The target is an MGMT family protein from Bacillota.

Target sequence: MEPKNPSEPSFAQRVEEALLQVPPGRVVTYGGLALLAGRPRAARAVGMLMARNPYGELLPCHRVVSASGELSSRSFRQEQARRLRAEGVEVVDFHVDLSRYGWDGRSRS

Starting nanobody, numbered sequentially along the chain: EVQLVESGGGTVQPGGSLRLSCEVSGTLFRIPSMGWDRQAPGKQRELVATIFSAGYTNYADSVKGRFAISRDKDKNTVYLEMNNLKPEDTAVYYCDVLQLDYARRERYRSWGQGTQVTVSS

Predicted complex (target, then binder):
């Protein structure tokens, strides 16, 4: 069976690729990932991809927050806060200040 | 192994323009972003511009409106159009490429040898 290997990544792959670029100590919004992945109005689609999270160990899904800086779903937000704090991000009432911690477009080596 | 070859640097008067290019070749994984960093003497390397594979661009505040990054997807070549150059833009400019190896769960960041840009008053 020959594997499919298209020349262009899917939207889901582009979201994954963008998320993998967010460094420790920074956060990105669902809309920000949608923009980076080439569909700037697709924040809901990004949210659905993150909720399905087929494997979280490769993807730093804890670095994704809402447009207001609020952490994700109630079932994950305490763990998300713990992981962000371990990376030096200040989290207050499950909220992150995007002016301080919003990612500026690429990691540094 | 990957190779990055920068070109287009040189000496120019304030207000002048230069166009840098960087050709990426070799054994390549996915390249979700390409960009330019610079390093002035005695200073830390800083981000100048990034272009993502979907076309989004981002710039350092100090160059926004003066520099434009673009990419030729067919040739894995990234360009930096630099206009209205100032003495503080003097630096070695490095092509910057991020690669993702999904199979090994690894990220590889590579830089070129750099090209000198000098803006003399």
């Amino acid at each position: 069976m020959e594997p499919k290997n298209p020349s262009e990544p899917s939207f889901a792959q582009r979201v994954e690729e963008a998320l993998l670029q967010v460094p420790p100590g920074r956060v990105v919004t669902y809309g920000g990932l949608a923009l980076l992945a080439g569909r700037p109005r697709a924040a809901r689609a990004v949210g659905m991809l993150m909720a399905r999270n087929p494997y979280g160990e490769l993807l730093p899904c804890h670095r994704v927050v809402s447009a207001s800086g609020e952490l994700s779903s109630r079932s994950f937000r305490q763990e998300q806060a713990r992981r962000l704090r371990a990376e030096g991000v200040e989290v207050v009432d499950f909220h992150v200040d995007l002016s301080r911690y919003g990612w500026d477009g690429r990691s540094r080596s | 192994e990957v190779q990055l070859v920068e070109s287009g640097g040189g000496t120019v008067q304030p207000g002048g323009s230069l166009r840098l290019s960087c050709e990426v070749s070799g054994t390549l994984f996915r390249i979700p972003s390409m960009g330019w960093d610079r390093q002035a003497p005695g200073k830390q390397r800083e981000l100048v511009a990034t272009i993502f594979s979907a076309g989004y661009t981002n710039y350092a505040d100090s160059v926004k409106g003066r520099f434009a990054i673009s990419r030729d997807k067919d040739k894995n070549t990234v360009y930096l159009e630099m206009n209205n150059l100032k003495p503080e833009d003097t630096a070695v400019y490095y092509c910057d490429v991020l690669q993702l190896d999904y199979a090994r769960r690894e990220r590889y960041r590579s830089w070129g040898q750099g090209t000198q840009v000098t803006v003399s008053s």

All structures and outcomes here are computational predictions, assessed at the binding interface rather than measured.

With Arg30→Phe in the binder's CDR1, predicted binding is weaker than for the parent sequence, here the starting nanobody. An aromatic ring replaces a positive charge, but neither version docks reliably, so contacts cannot explain the difference.

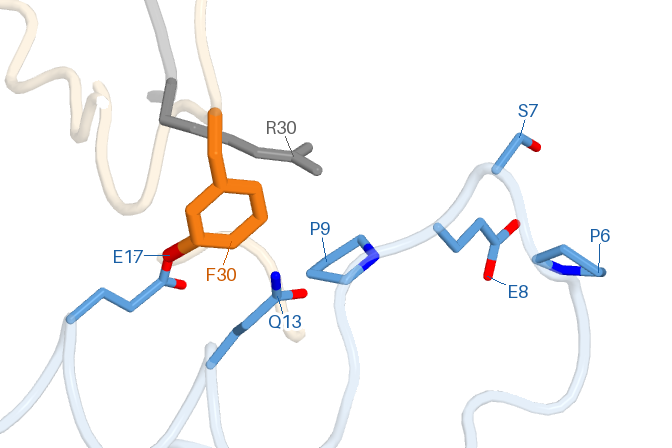
Arg30→Phe near target Ser7, Glu8 and Pro9, with the old side chain gray, the new one orange and target residues blue. The close-ups each come from a single predicted structure, whose polar contacts are dashed; only those that persist from model to model count as bonds in the text.

Arg30→Pro + Ala54→Leu appears detrimental to predicted binding. Proline restricts the CDR1 backbone and leucine adds bulk to CDR2, but the placement on the target remains uncertain.

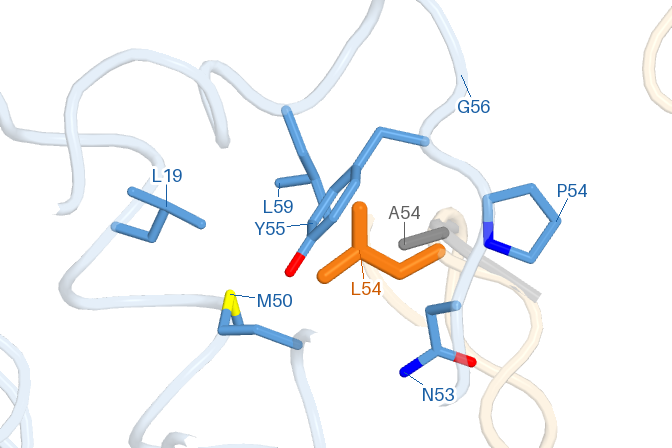
Ala54→Leu with target Met50, Pro54 and Tyr55.

The candidate Thr50→Leu + Phe52→Asp + Tyr102→His is probably a worse binder. It swaps a CDR2 ring for an acid and alters CDR3 too, again without a dependable model of the complex.

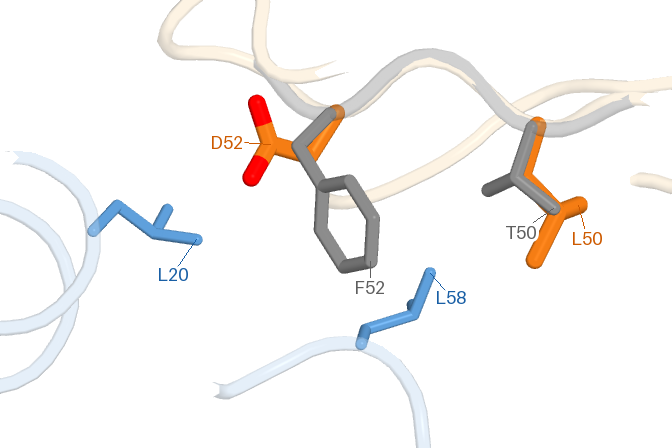
Phe52→Asp + Thr50→Leu with target Leu20 and Leu58.

With Ile31→Lys, predicted binding improves greatly, and this candidate becomes the parent sequence. The nanobody now adopts a well-defined position, although its Lys31 makes no consistent contact with the target. Replacing a hydrophobic CDR1 residue with a charged one may help indirectly, but the contacts do not show how.

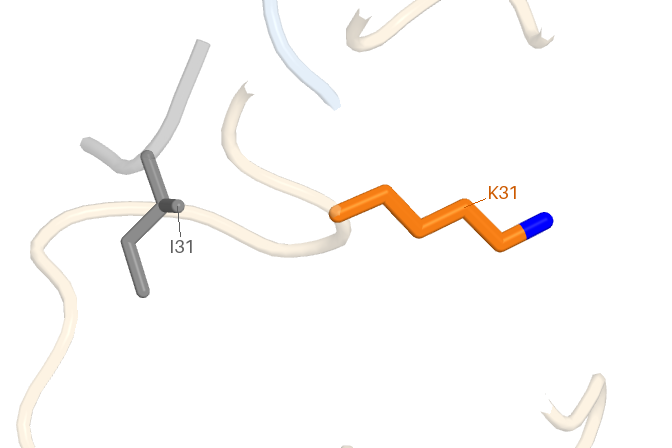
Ile31→Lys, with no target residue near enough to be drawn.

In this binder, Phe29→Leu + Tyr102→Leu sharply reduces predicted binding. In the parent, Phe29 lies against target Pro9 and Glu17, while Tyr102 in CDR3 rests on target Tyr55 and hydrogen-bonds to Glu16. Leucine offers neither a flat ring nor a hydroxyl, which may be why the docking becomes uncertain. Either loss could be responsible.

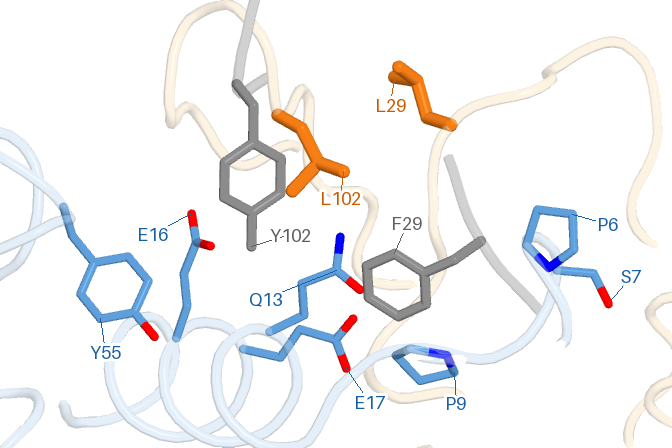
Tyr102→Leu + Phe29→Leu with target Pro9, Glu16, Glu17 and Tyr55.

Introduced into this binder, Tyr56→Phe + Asn58→Ser + Arg107→His is a large setback for predicted binding. The parent's Tyr56 covers target Leu35 and Leu36, and its Asn58 touches target Gly105. Its Arg107 leans on target Leu20, despite the like charge of Arg63 nearby. No reliable complex remains to show which mutation does the damage.

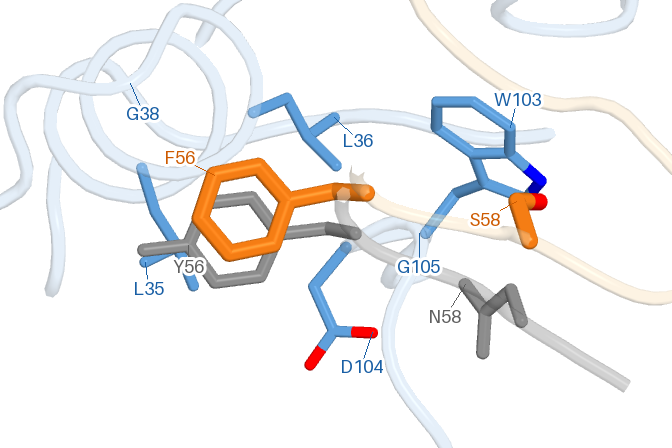
Tyr56→Phe + Asn58→Ser with target Leu35, Leu36 and Gly105.

With Leu28→Ile + Lys31→Ile + Tyr102→Arg in place, modelled binding is weaker than for the parent sequence. Binder positions 28 and 31 make no steady contact before or after. Arg102 forms a salt bridge with target Glu16 and touches Gln13, but gives up Tyr55. Binder Arg30 and Pro32 gain contacts, while Leu98 and Leu100 leave target Leu20 and Leu58, so lost hydrophobic packing may outweigh the new charge pair. The complex stays defined with Ile31 restored, so docking does not strictly require lysine.

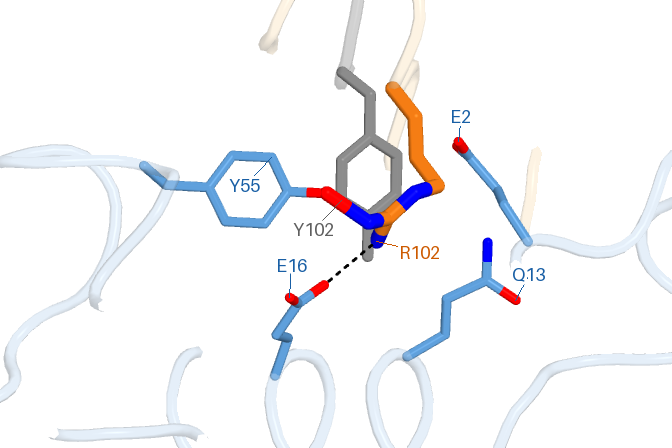
Tyr102→Arg with target Gln13, Glu16 and Tyr55.

Ser33→Thr + Ala54→Ser + Tyr59→Asn appears beneficial to predicted binding, and all three are carried forward. Thr33 in CDR1 keeps the contact with target Gln21. In CDR2, Ser54 stays against target Ala37 and adds a hydrogen bond to the Leu36 backbone. Asn59 bonds through its backbone to target Arg106, which tyrosine only grazed. These added hydrogen bonds may help, though no mutation is isolated.

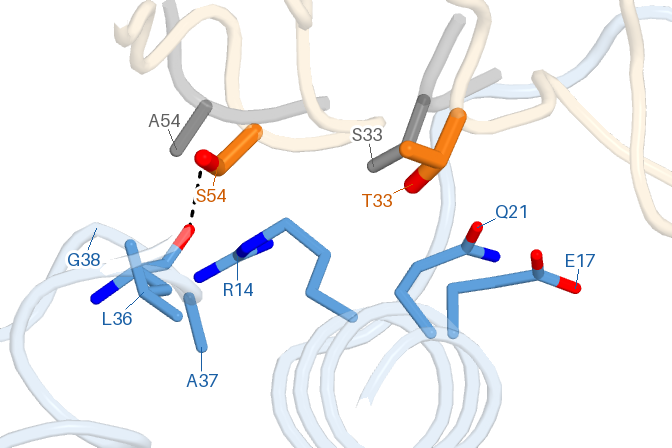
Ala54→Ser + Ser33→Thr with target Gln21, Leu36 and Ala37.

Thr33→Gln + Ser54→Glu + Arg109→Asn probably makes a far worse binder, and its placement is uncertain. The parent's Arg109 has no steady contact, so the longer side chains at 33 and 54 are the likelier causes. Glutamine may crowd target Gln21, and glutamate cannot donate a side-chain hydrogen bond to the target's Leu36 backbone.

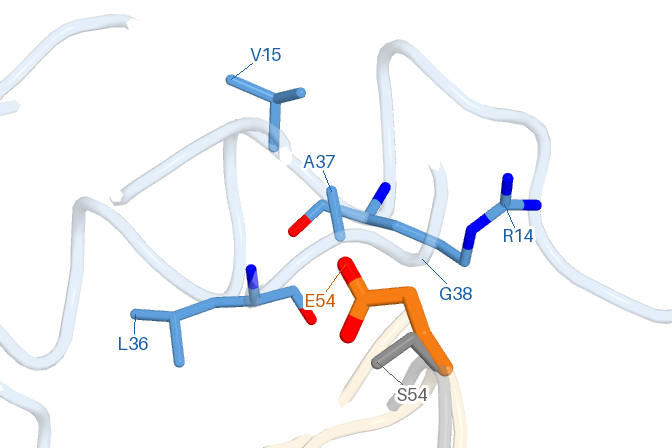
Ser54→Glu with target Arg14, Leu36 and Ala37.

With Thr50→Asp, predicted binding suffers badly and the defined docking is lost. The binder's Thr50, in CDR2, only brushes target Gly105, so lost contact explains little. The cost may come from placing a charge where it is partly shielded from water.

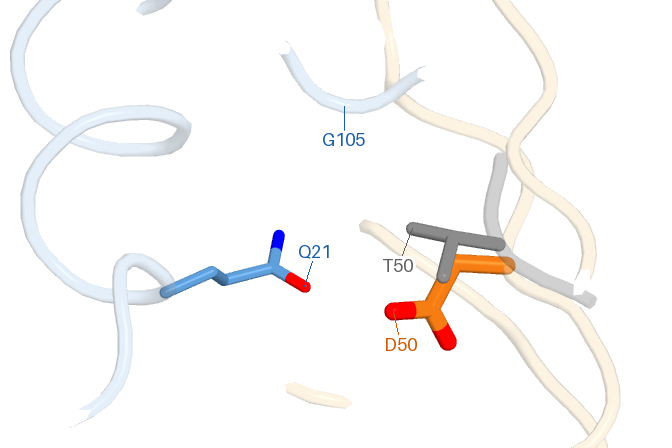
Thr50→Asp with target Gln21 and Gly105.

In this binder, Ser53→Glu + Tyr56→Met + Asn58→Arg greatly reduces predicted binding, leaving no trustworthy complex. The parent's Ser53 touches target Glu17, which could repel another acid. Methionine removes the ring over target Leu35 and Leu36. Arginine replaces an asparagine that hydrogen-bonds to the target's Asp104 backbone and lies beside its positive Arg106. Any of these could contribute.

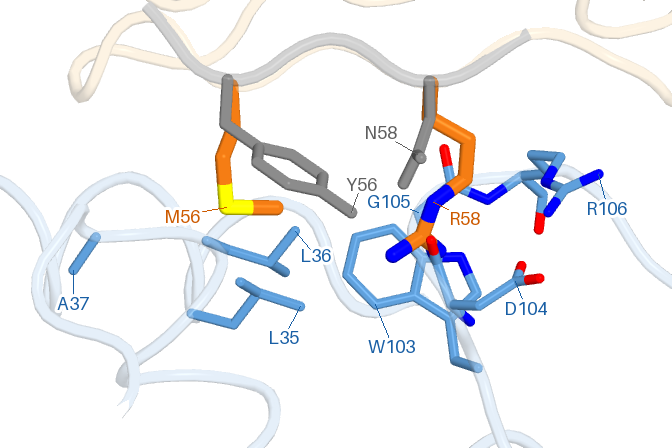
Asn58→Arg + Tyr56→Met with target Leu35, Leu36, Asp104 and Arg106.

Introduced alone, Thr33→Glu is a major setback for predicted binding. The binder's threonine fits against target Gln21, whereas glutamate leaves the docking unresolved. With the earlier glutamine candidate, this suggests limited room, and the charge of nearby target Glu17 may add repulsion.

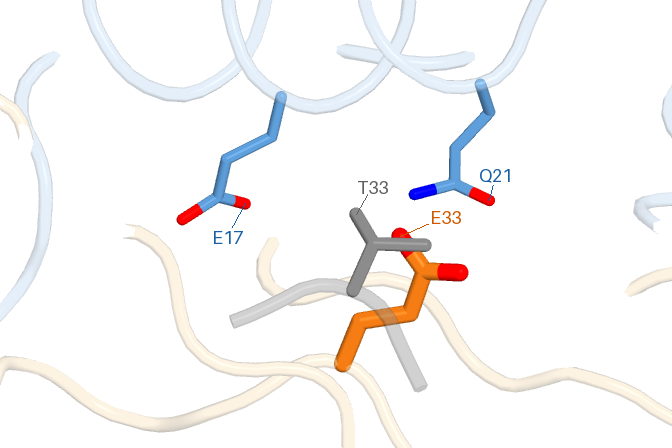
Thr33→Glu with target Glu17 and Gln21.

With Asn59→His in place, predicted binding is about the same as for the parent sequence, which is retained. Histidine loses the backbone hydrogen bond to target Arg106 and makes only glancing contact. That bond therefore seems to contribute little.

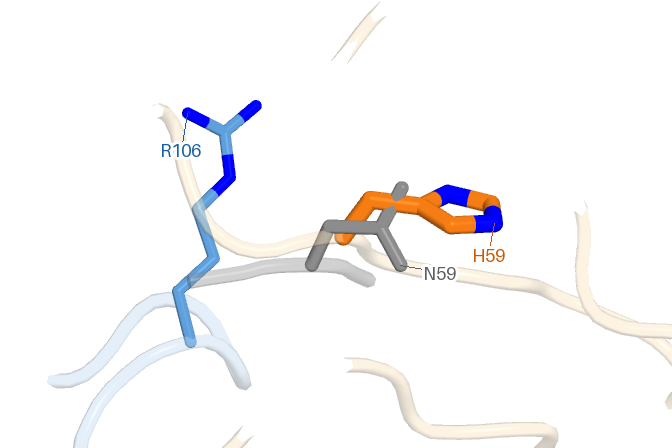
Asn59→His with target Arg106.

Ser54→Asn + Glu106→Asp + Arg107→Phe appears highly detrimental to predicted binding. In the parent, Ser54 bonds to the target's Leu36 backbone, Glu106 skims target Leu58, and Arg107 lies along target Leu20. Phenylalanine might seem suited to a leucine neighbor, but without a settled complex the three effects cannot be separated.

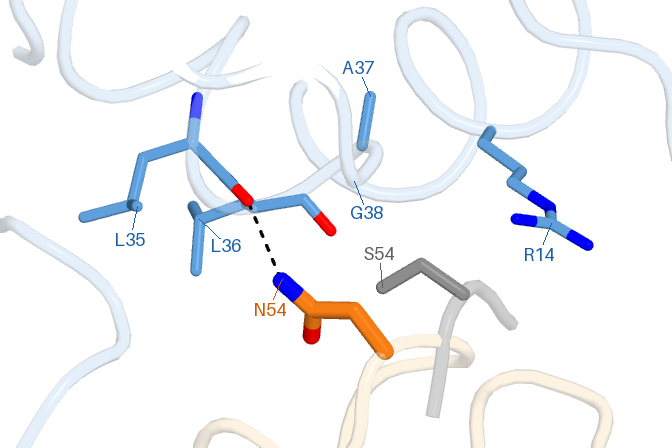
Ser54→Asn with target Leu35, Leu36 and Ala37.

Gly35→Ala + Phe52→Tyr is probably a better binder and becomes the parent sequence. Alanine's methyl group, at the end of CDR1, reaches target Arg108, where glycine had no steady contact. Tyr52 keeps the ring against target Ala18, Leu36 and Trp103 but loses Gln21. CDR1 also shifts: Phe29 gains target Pro9 and Glu17, and Arg30 leaves target Gln13 and Glu16 for the region around Pro6. The gain may come from either mutation or the rearrangement.

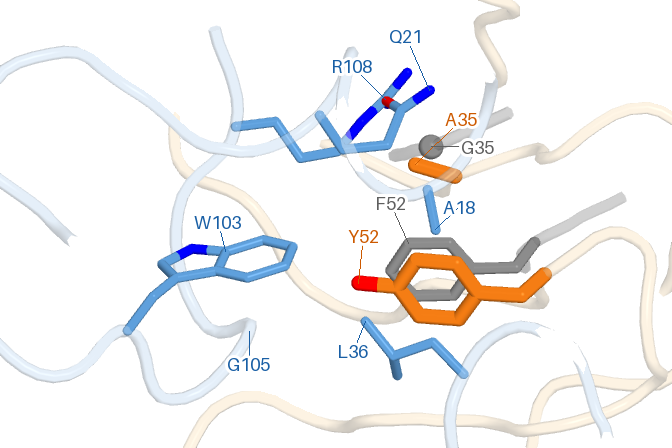
Phe52→Tyr + Gly35→Ala with target Ala18, Leu36, Trp103 and Arg108.

With Lys31→His + Ser54→Trp + Arg104→Asn, predicted binding is essentially unaffected, and the parent stays. Binder residue 31 moves from target Glu8 to Pro9, and residue 104 still makes no steady contact. Trp54 keeps the bond to the target's Leu36 backbone and spreads onto Pro9, Arg14 and Glu17, so this position can accept bulk. However, binder Phe29 loses target Pro9 and Glu17, and Arg30 loses Pro6, which may cancel the gain.

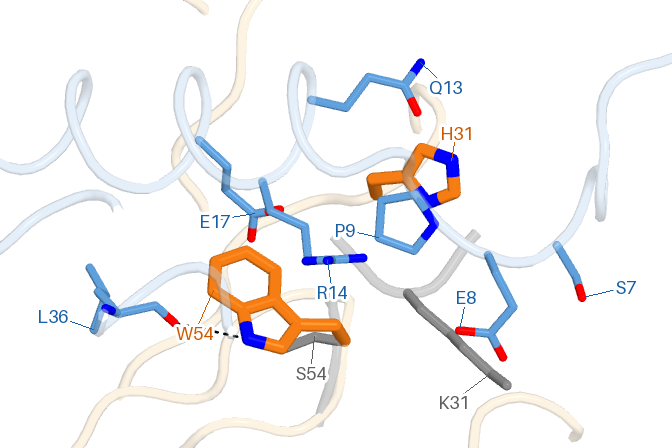
Ser54→Trp + Lys31→His with target Glu8, Pro9, Arg14, Glu17 and Leu36.

In this binder, Arg30→Tyr reduces predicted binding. Arginine runs along target Pro6, Ser7 and Glu8, with a backbone-to-backbone hydrogen bond to Ser7 and a salt bridge to Glu8. Tyrosine retains only packing against Glu8. Binder Asp37 gains a salt bridge to target Arg108 as Ala35 loses touch with it, apparently too little to compensate.

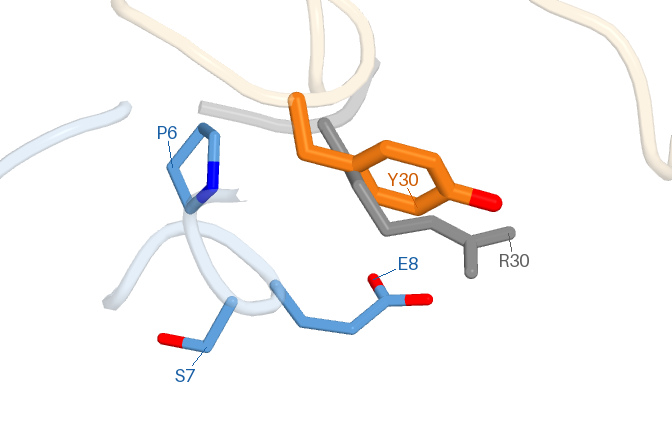
Arg30→Tyr with target Pro6, Ser7 and Glu8.

The best design carries Ile31→Lys + Ser33→Thr + Gly35→Ala + Phe52→Tyr + Ala54→Ser + Tyr59→Asn. It has a confidently modelled interface and is predicted to bind far better than the starting nanobody.

Final sequence: EVQLVESGGGTVQPGGSLRLSCEVSGTLFRKPTMAWDRQAPGKQRELVATIYSSGYTNNADSVKGRFAISRDKDKNTVYLEMNNLKPEDTAVYYCDVLQLDYARRERYRSWGQGTQVTVSS

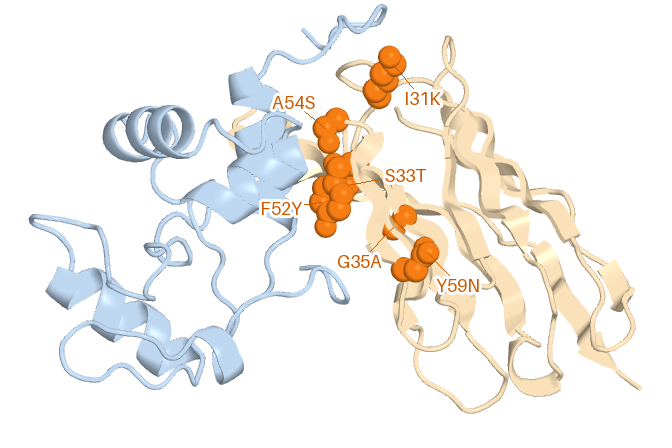
The whole final complex, with the target pale blue, the binder pale orange and side chains that differ from the start as orange spheres.

The predictions favor a binder that covers the target's hydrophobic residues with rings and leucines. Binder Tyr52 and Tyr56 cover target Ala18, Leu35, Leu36 and Trp103, while Phe29 meets target Pro9. In CDR3, Leu98 and Leu100 meet target Leu20, Leu58 and Leu59, and Tyr102 both contacts target Tyr55 and hydrogen-bonds to Glu16. Support for these choices comes from modelled contacts and combined mutations.

Around target Glu17 and Gln21, the models favor small hydroxyl side chains: binder Thr33 and Ser53 both hydrogen-bond to Glu17. Binder position 54 suits a donor to the target's Leu36 backbone, either serine or tryptophan. Complementary charges complete the interface, with binder Arg30 pairing with target Glu8, Asp61 with Arg106, and Asp96 with Arg108. Lysine at binder position 31 brings a large predicted gain for unclear reasons, and position 59 tolerates histidine.

The clearest things to avoid, each predicted to weaken binding on its own, are glutamate at binder position 33, aspartate at 50 and an aromatic ring in place of Arg30. Extra contacts are also no guarantee of a predicted gain when they come at the expense of existing ones.